# Fitting a helical minibinder to the ferric uptake regulation protein

How can a small helical protein cover exposed hydrophobic side chains while also satisfying the charges around them? The site on the ferric uptake regulation protein posed this problem, with a tyrosine, a leucine and an alanine lying near several arginines and a lysine.

Target sequence: MVENSELRKAGLKVTLPRVKILQMLDSTEQRHMSAEECIKALMEAGEDVGLATVYRVLTQFEAAGLVVRHNFDGGHAVFELADGGHHDHMVNVETSEVIEFMDAEIEKRQREIVAEHGFELVDHNLVLYVRKKK

Starting binder, 70 residues: NRALRRLLRRLQRFRRRLAARPGNPQAREFLGVVSDMIAEVRRAIRAGSDDEEFIEEEREFLAFLIREFN

Modelled complex:
Amino acid sequence: MVENSELRKAGLKVTLPRVKILQMLDSTEQRHMSAEECIKALMEAGEDVGLATVYRVLTQFEAAGLVVRHNFDGGHAVFELADGGHHDHMVNVETSEVIEFMDAEIEKRQREIVAEHGFELVDHNLVLYVRKKK
Amino acid sequence: NRALRRLLRRLQRFRRRLAARPGNPQAREFLGVVSDMIAEVRRAIRAGSDDEEFIEEEREFLAFLIREFN
Repeated sequence: MVENSELRKAGLKVTLPRVKILQMLDSTEQRHMSAEECIKALMEAGEDVGLATVYRVLTQFEAAGLVVRHNFDGGHAVFELADGGHHDHMVNVETSEVIEFMDAEIEKRQREIVAEHGFELVDHNLVLYVRKKK
Repeated sequence: NRALRRLLRRLQRFRRRLAARPGNPQAREFLGVVSDMIAEVRRAIRAGSDDEEFIEEEREFLAFLIREFN
């Protein structure tokens, strides 16, 4: 089971709630989920998992590098798998939709700016707040 | 267990802080989470538990919630 291997690599004990939550995140079409959305998906799959359990597991996953947490609007957190694919985010301010994107020219320019100041880029977070064009 | 009762008091204090902001969506969501944690800790106290791993995990999780709310 792929989930067991990923949990062990992250230094986490294999538990049923951890396996189920990781499996749900990996299989869902919705890339960005709040803890409440995770609970709804788990309940629909017939799992009896409490709100505190889901939040706790997600924070453990974040600390272990398995998920990335975002707070785009100052409200509740959303989580996505840290699956090695780098991307930035657009947030539609009218709908709250989150759109992933990656642009190699932006990535290159970020590294150049950091190097010009005598540093090496370790990480970045770019969020564009958008609305539909007229 | 003294560590569990201390954890319960911290959870209750944070719950009061969240309840002071009823119009905040994050505070409402965190109220549900913290209420669930309080129930878990109360059950552990009634059971006479001294599960150090549980206590440490709950402590770390509470610290996360406090950081996130600020």

All structures and outcomes described here were computed, and none was tested by experiment.

On the binder's helix 2, Glu29, Phe30 and Val33 gathered around target Tyr55, while Asp36 met target Ala52 and Glu40 paired with target Arg56. On helix 3, Glu53, Glu57, Glu58 and Glu68 formed salt bridges with target Lys13, Arg18, Arg56 and Arg69, respectively, and Phe61 and Phe64 added nonpolar contact. Each mutant was made from the best design so far, the incumbent, and compared with it.

## 1. F30D + V33Y + E57W + F61E

Binding after F30D + V33Y + E57W + F61E was predicted to be worse than that of the incumbent. Binder Phe30, Val33 and Phe61 had all rested against target Tyr55, and binder Glu57 had paired with target Arg18. The mutant could not be placed reliably. Putting acids against a nonpolar patch may have been costly, but no single change could be blamed.

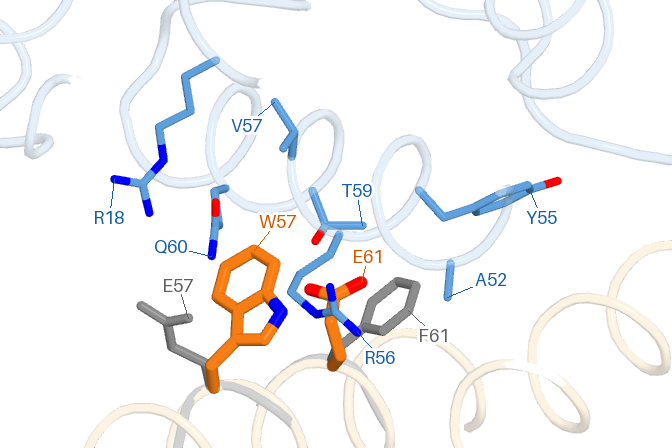
E57W and F61E, with old side chains in gray, new ones in orange and target residues, including Arg18, Tyr55 and Arg56, in blue. The close-ups each come from a single predicted structure, whose polar contacts are dashed; the text follows the consensus of the predictions, so the two can differ.

## 2. E58K

Computed binding after E58K was weaker. Glu58 on binder helix 3 had formed a salt bridge with target Arg56, and with lysine there was no dependable binding geometry. The reversal plausibly turned an attraction into a repulsion.

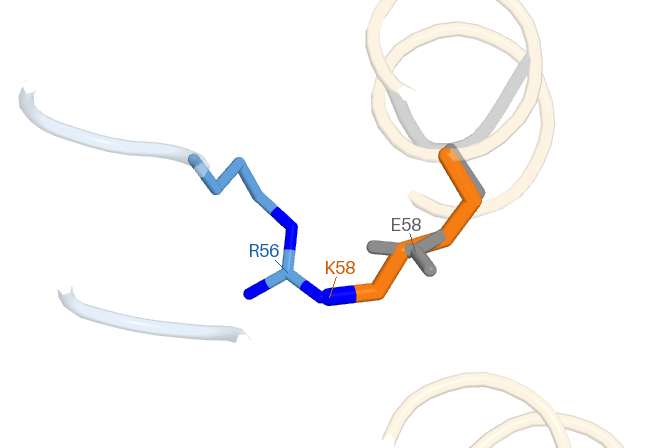
E58K beside target Arg56.

## 3. A47N

The A47N mutant had a predicted affinity similar to the incumbent's and was not kept. Neither alanine nor asparagine at this helix 2 position made lasting contact with the target, which probably explains why the added polarity mattered little.

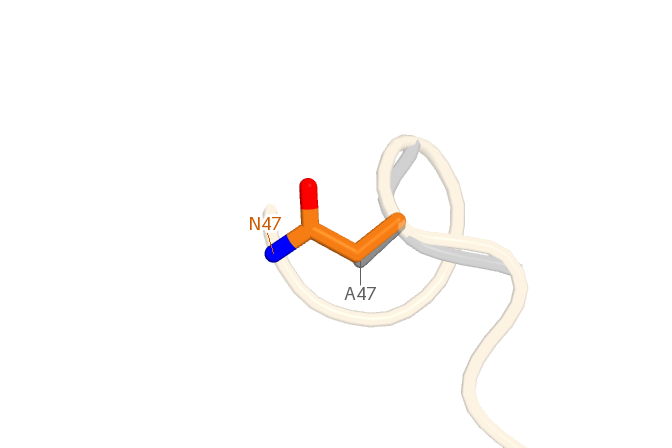
A47N, with no target residue close enough to be drawn.

## 4. E53W

E53W was flagged in the prediction as probably binding more loosely than the incumbent. Binder Glu53, on helix 3, had paired with target Lys13, whereas the mutant had no trustworthy pose. Either the lost charge or the bulk of the indole ring could have been responsible.

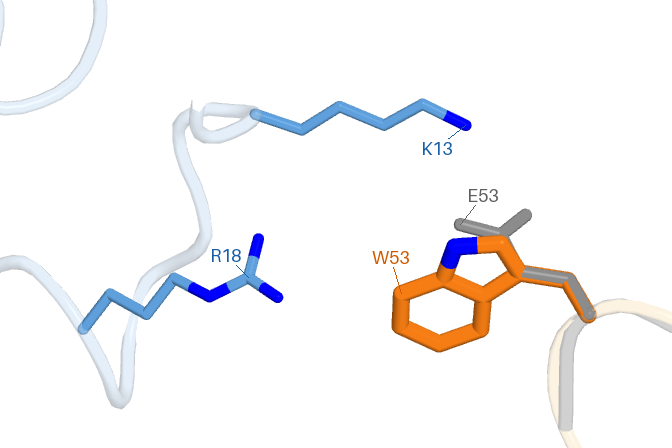
E53W with target Lys13 and Arg18.

## 5. V33I + D36S + F61D + F64K

With V33I + D36S + F61D + F64K, modelled binding was worse than the incumbent's. Binder Val33, Phe61 and Phe64 had together covered target Leu51, Ala52, Tyr55, Arg56 and Thr59, and binder Asp36 had hydrogen-bonded to the Ala52 backbone. No convincing complex emerged. Trading aromatic rings for charges may have eroded the packing, although the effects could not be separated.

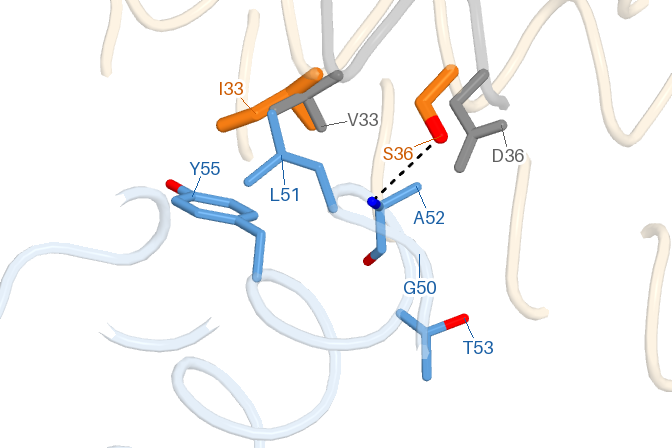
V33I and D36S near target Leu51, Ala52 and Tyr55.

## 6. E29K + F30Y + E53R + E58Y

Binding after E29K + F30Y + E53R + E58Y was predicted to be weaker. Binder Glu29 had hydrogen-bonded to target Tyr55, which binder Phe30 also touched, while the acids at 53 and 58 had paired with target Lys13 and Arg56. The mutant's placement was uncertain. A much more positive binder face presumably suited this basic site poorly.

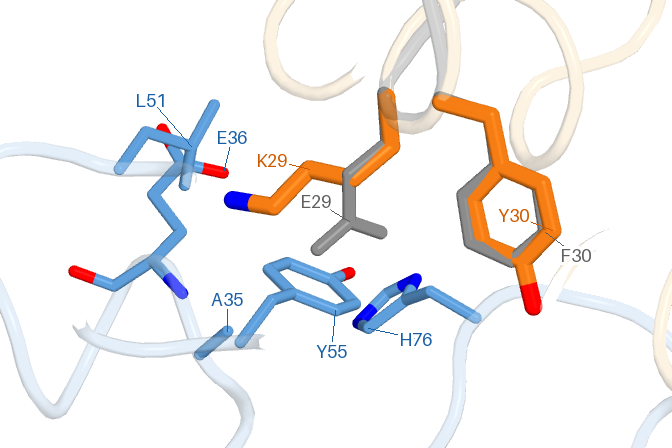
E29K and F30Y near target Glu36, Tyr55 and His76.

## 7. G32R + E53D

The G32R + E53D mutant had far higher predicted affinity and became the incumbent. On binder helix 2, Gly32 had only grazed target Leu51, but the long, positive Arg32 reached target Glu36 to form a salt bridge. On helix 3, the shorter Asp53 lost the steady pairing with target Lys13. The new bridge is a tempting explanation, but neither change was tested alone.

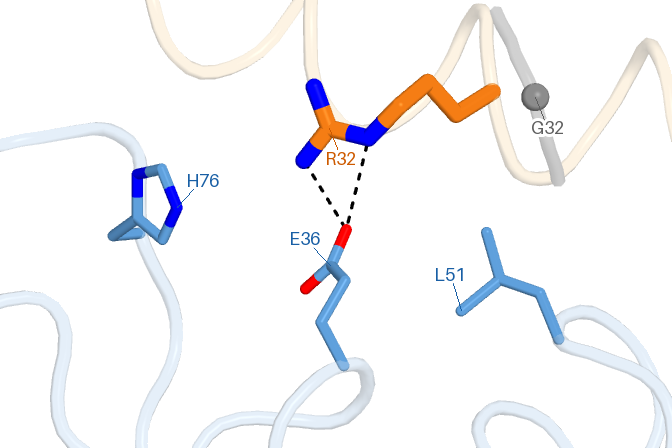
G32R with target Glu36, Leu51 and His76.

## 8. Q26K + D36S + D50N + E58D

Q26K + D36S + D50N + E58D was predicted to give a probably looser complex than the incumbent. In the binder, Ser36 preserved the hydrogen bond to the backbone of target Ala52, and Asp58 the salt bridge to target Arg56. Lys26 lost a faint contact with target Gly74 and Gly75, loop position 50 stayed uninvolved, and Phe61 gained contact with target Thr59. These small differences did not explain the decline.

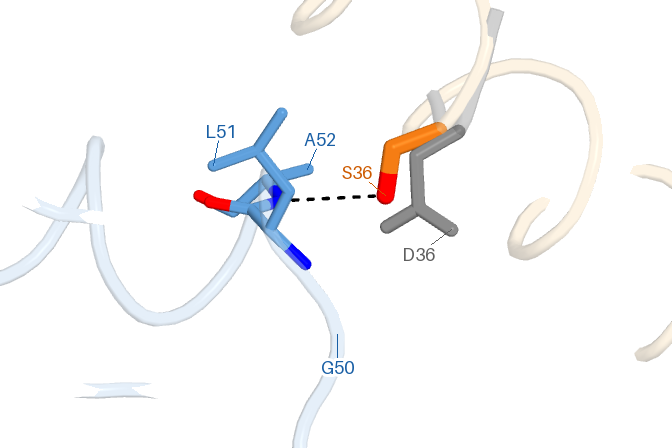
D36S beside target Gly50, Leu51 and Ala52.

## 9. E40R + E57Q

After E40R + E57Q, computed binding was far worse than that of the incumbent. In that design, binder Glu40 hydrogen-bonded to target Thr53, while binder Glu57 bridged target Arg18 and Arg56 and hydrogen-bonded to target Gln60. The mutant gave no reliable pose. Neutralizing one acid and reversing the other probably left the target's arginines poorly compensated.

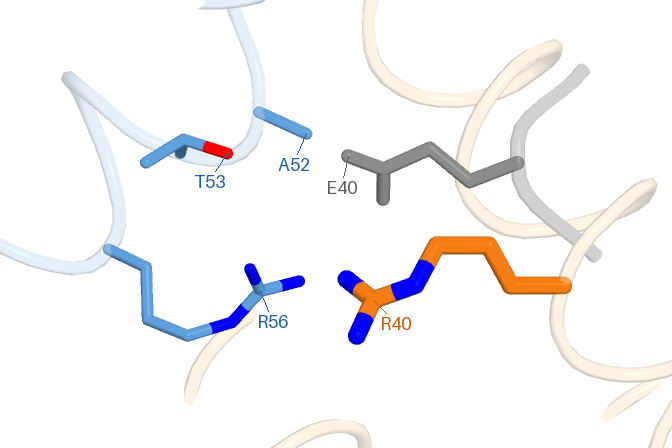
E40R near target Ala52, Thr53 and Arg56.

## 10. E57F

Predicted binding after E57F was far weaker, and the binder could no longer be positioned with confidence. This single change isolated binder Glu57. A phenyl ring has neither the charge to form salt bridges with target Arg18 and Arg56 nor an oxygen to offer target Gln60, so the carboxylate appeared central to this polar network.

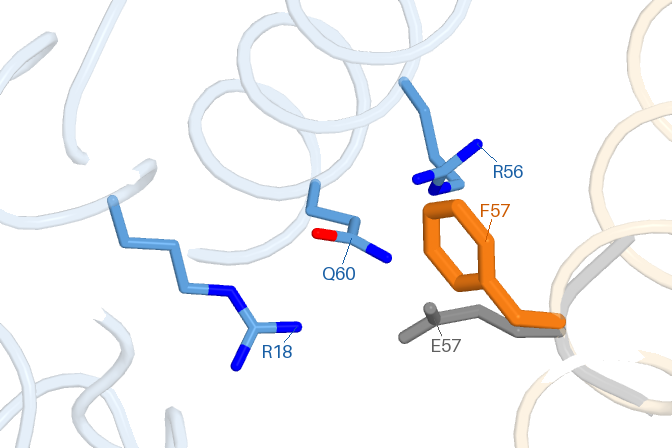
E57F with target Arg18, Arg56 and Gln60.

## 11. E40Y

The E40Y mutant had far lower modelled affinity than the incumbent. Binder Glu40, on helix 2, had hydrogen-bonded to target Thr53, whereas tyrosine merely brushed target Gly50. Elsewhere, binder Phe30 settled against target Tyr55, but binder Glu57 lost its salt bridge to target Arg18. The bulky ring seemed to disturb polar contacts beyond its own position.

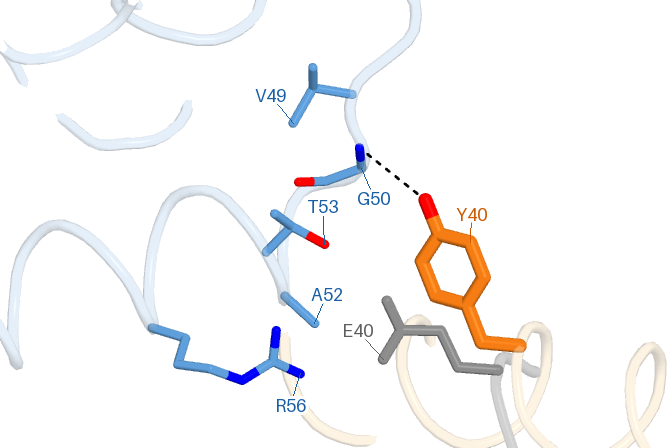
E40Y near target Gly50, Thr53 and Arg56.

## 12. Q26L + F30R

Q26L + F30R was flagged as probably much looser in predicted binding. Both helix 2 residues had made only glancing contacts, Gln26 with target Gly74 and Gly75 and Phe30 with target Tyr55. Those contacts hardly accounted for so large a loss, and the mutant offered no credible complex to inspect. A new charge beside the target's tyrosine was one possible cause.

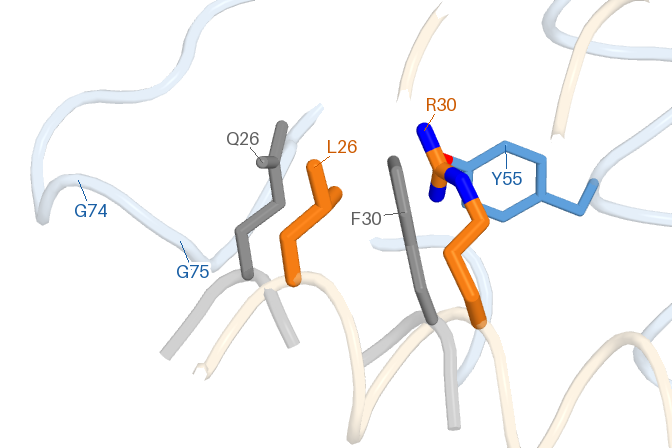
Q26L and F30R with target Tyr55, Gly74 and Gly75.

## 13. D36I + M37V

Binding with D36I + M37V was expected to be far worse than the incumbent's. Binder Asp36 had hydrogen-bonded to the backbone of target Ala52, a residue that binder Met37 scarcely reached. The mutant's pose was unresolved. Isoleucine's side chain cannot make that bond, and adjacent beta-branched residues may also have strained helix 2.

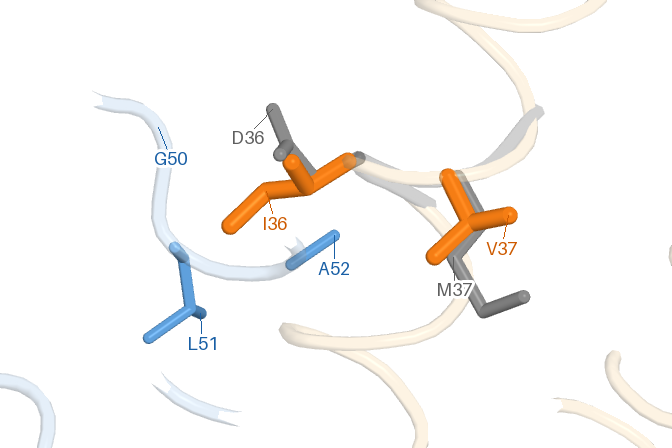
D36I and M37V beside target Gly50, Leu51 and Ala52.

## 14. E29D + M37W + E40V + F64L

Modelled binding after E29D + M37W + E40V + F64L was far weaker. Binder Glu29 had hydrogen-bonded to target Tyr55 and the backbone of target Ala77. Binder Met37, Glu40 and Phe64 had met target Ala52, Thr53 and Thr59, respectively. Without a dependable pose, shorter reach at 29, crowding at 37 and a lost hydrogen bond at 40 all remained possible causes.

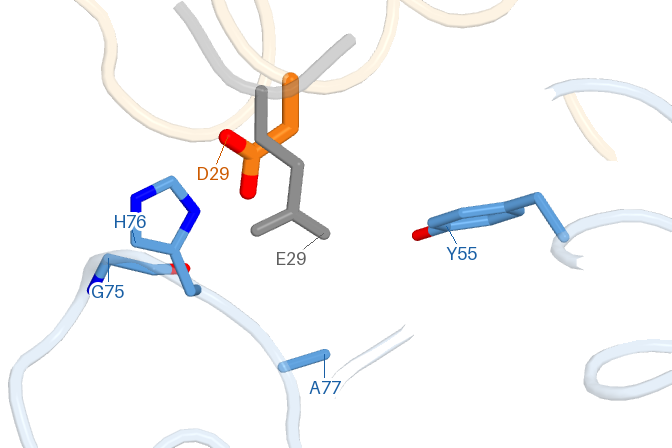
E29D near target Tyr55, His76 and Ala77.

## 15. E58N

The E58N mutant had higher computed affinity and became the incumbent, retaining G32R + E53D. Binder Asn58 replaced the salt bridge to target Arg56 with a hydrogen bond. Binder Glu29 also gained packing against target His76, and binder Phe64 against target Arg69. Position 58 apparently did not need a negative charge: a neutral amide could engage the arginine without the repulsion expected from lysine.

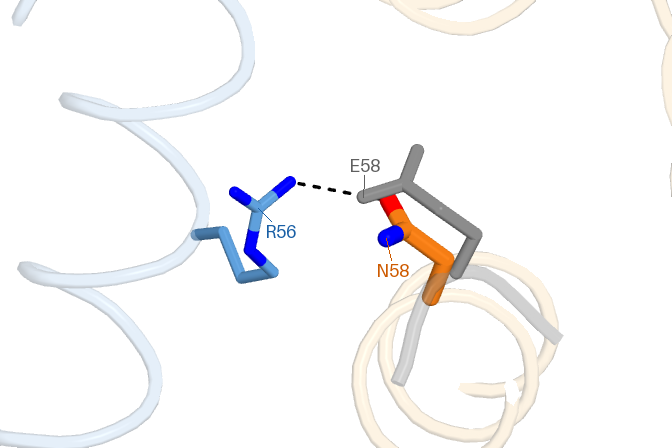
E58N beside target Arg56.

## 16. E57W + F61D

The prediction marked E57W + F61D as probably far looser than the incumbent. Binder Glu57 had paired with target Arg18, and binder Phe61 had lain against target Tyr55 and Arg56. No reliable arrangement was found. The pair still supplied an acid and an aromatic ring, which suggested that the placement of each mattered more than overall composition.

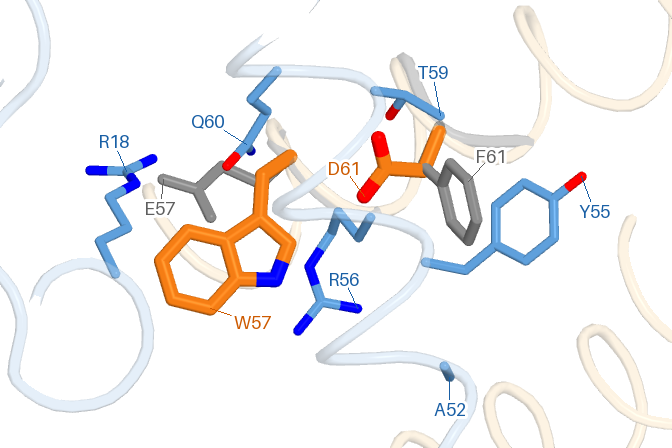
E57W and F61D near target Arg18, Tyr55 and Arg56.

## 17. L11A + R32G + D36S + F64K

Binding after L11A + R32G + D36S + F64K was predicted to be better than that of the incumbent, and all four changes were carried forward. Binder Ser36 nestled against target Leu51 and Ala52 and hydrogen-bonded to the backbone of both, where aspartate had engaged only Ala52. Binder Gly32 gave up the salt bridge to target Glu36, and binder Lys64 kept contact with target Thr59 but not Arg69. Position 11, on helix 1, remained outside the interface.

Small side chains may have let helix 2 sit closer. Serine could not take sole credit, however, and it had also appeared in mutants 5 and 8. The Arg32 bridge was evidently dispensable in this combination.

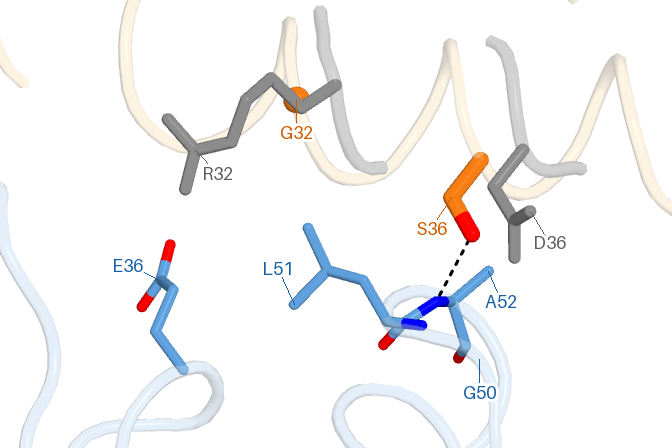
R32G and D36S with target Glu36, Gly50, Leu51 and Ala52.

## 18. E29Q + D53S + E57R + F61K

Computed binding after E29Q + D53S + E57R + F61K was far weaker. In the incumbent, Glu29 hydrogen-bonded to target Tyr55, His76 and Ala77, Asp53 now paired with target Lys13, and Glu57 bridged target Arg18 and Arg56. Binder Phe61 covered target Tyr55, Arg56 and Thr59. The mutant had no well-defined pose, plausibly because it removed acids and presented positive charges to a basic surface.

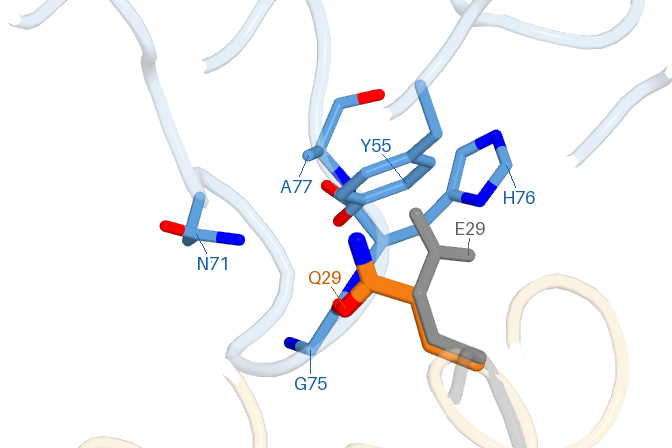
E29Q near target Tyr55, His76 and Ala77.

## 19. Q26V + F61Y

The Q26V + F61Y mutant had far lower predicted affinity than the incumbent. Binder Tyr61 kept the phenylalanine's packing partners, and binder Val26 lost only a light touch on target Gly75. Binder Val33 and Glu57 gained packing against target Ala52 and Arg56, respectively, but binder Glu29 lost its packing with target Tyr55 and His76 and its hydrogen bond to the histidine. That disturbance may explain the loss, though either change could have caused it.

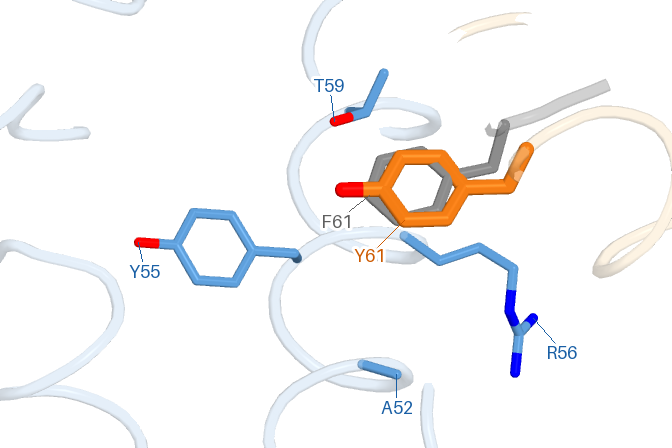
F61Y with target Ala52, Tyr55, Arg56 and Thr59.

## The final design and what the target favored

Mutant 17 was the best design overall, with predicted binding far better than at the start. It differed from the starting binder by L11A + D36S + E53D + E58N + F64K, position 32 having returned to glycine.

Final sequence: NRALRRLLRRAQRFRRRLAARPGNPQAREFLGVVSSMIAEVRRAIRAGSDDEDFIEENREFLAKLIREFN

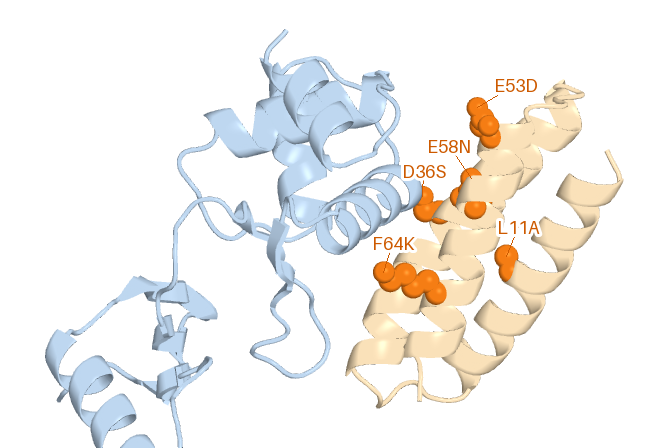
The final complex, with the target in pale blue, the binder in pale orange and side chains that differ from the start as orange spheres.

The predictions favored a nonpolar center, with binder Val33 and Phe61 against target Tyr55, surrounded by well-placed acids. Single changes gave the strongest support to binder Glu57, facing target Arg18, Arg56 and Gln60, and binder Glu40, facing target Thr53. An acid at binder position 53 suited target Lys13. Binder Glu29 linked target Tyr55, His76 and Ala77 despite lying near the like charge of target Glu36, but was never changed alone. Binder Glu68 paired with target Arg69 and was never varied.

Neutral polar side chains also had a place in the binder: asparagine at 58 beside target Arg56 and, in the final combination, serine at 36 against the backbone of target Leu51 and Ala52. In that combination, position 64 accepted lysine against target Thr59.

The predictions disfavored aromatic replacements for the binder's acids at 40, 53 and 57, and lysine at 58. On the weaker evidence of combined changes, they also favored keeping charges away from positions 30 and 61 and leaving phenylalanine at both.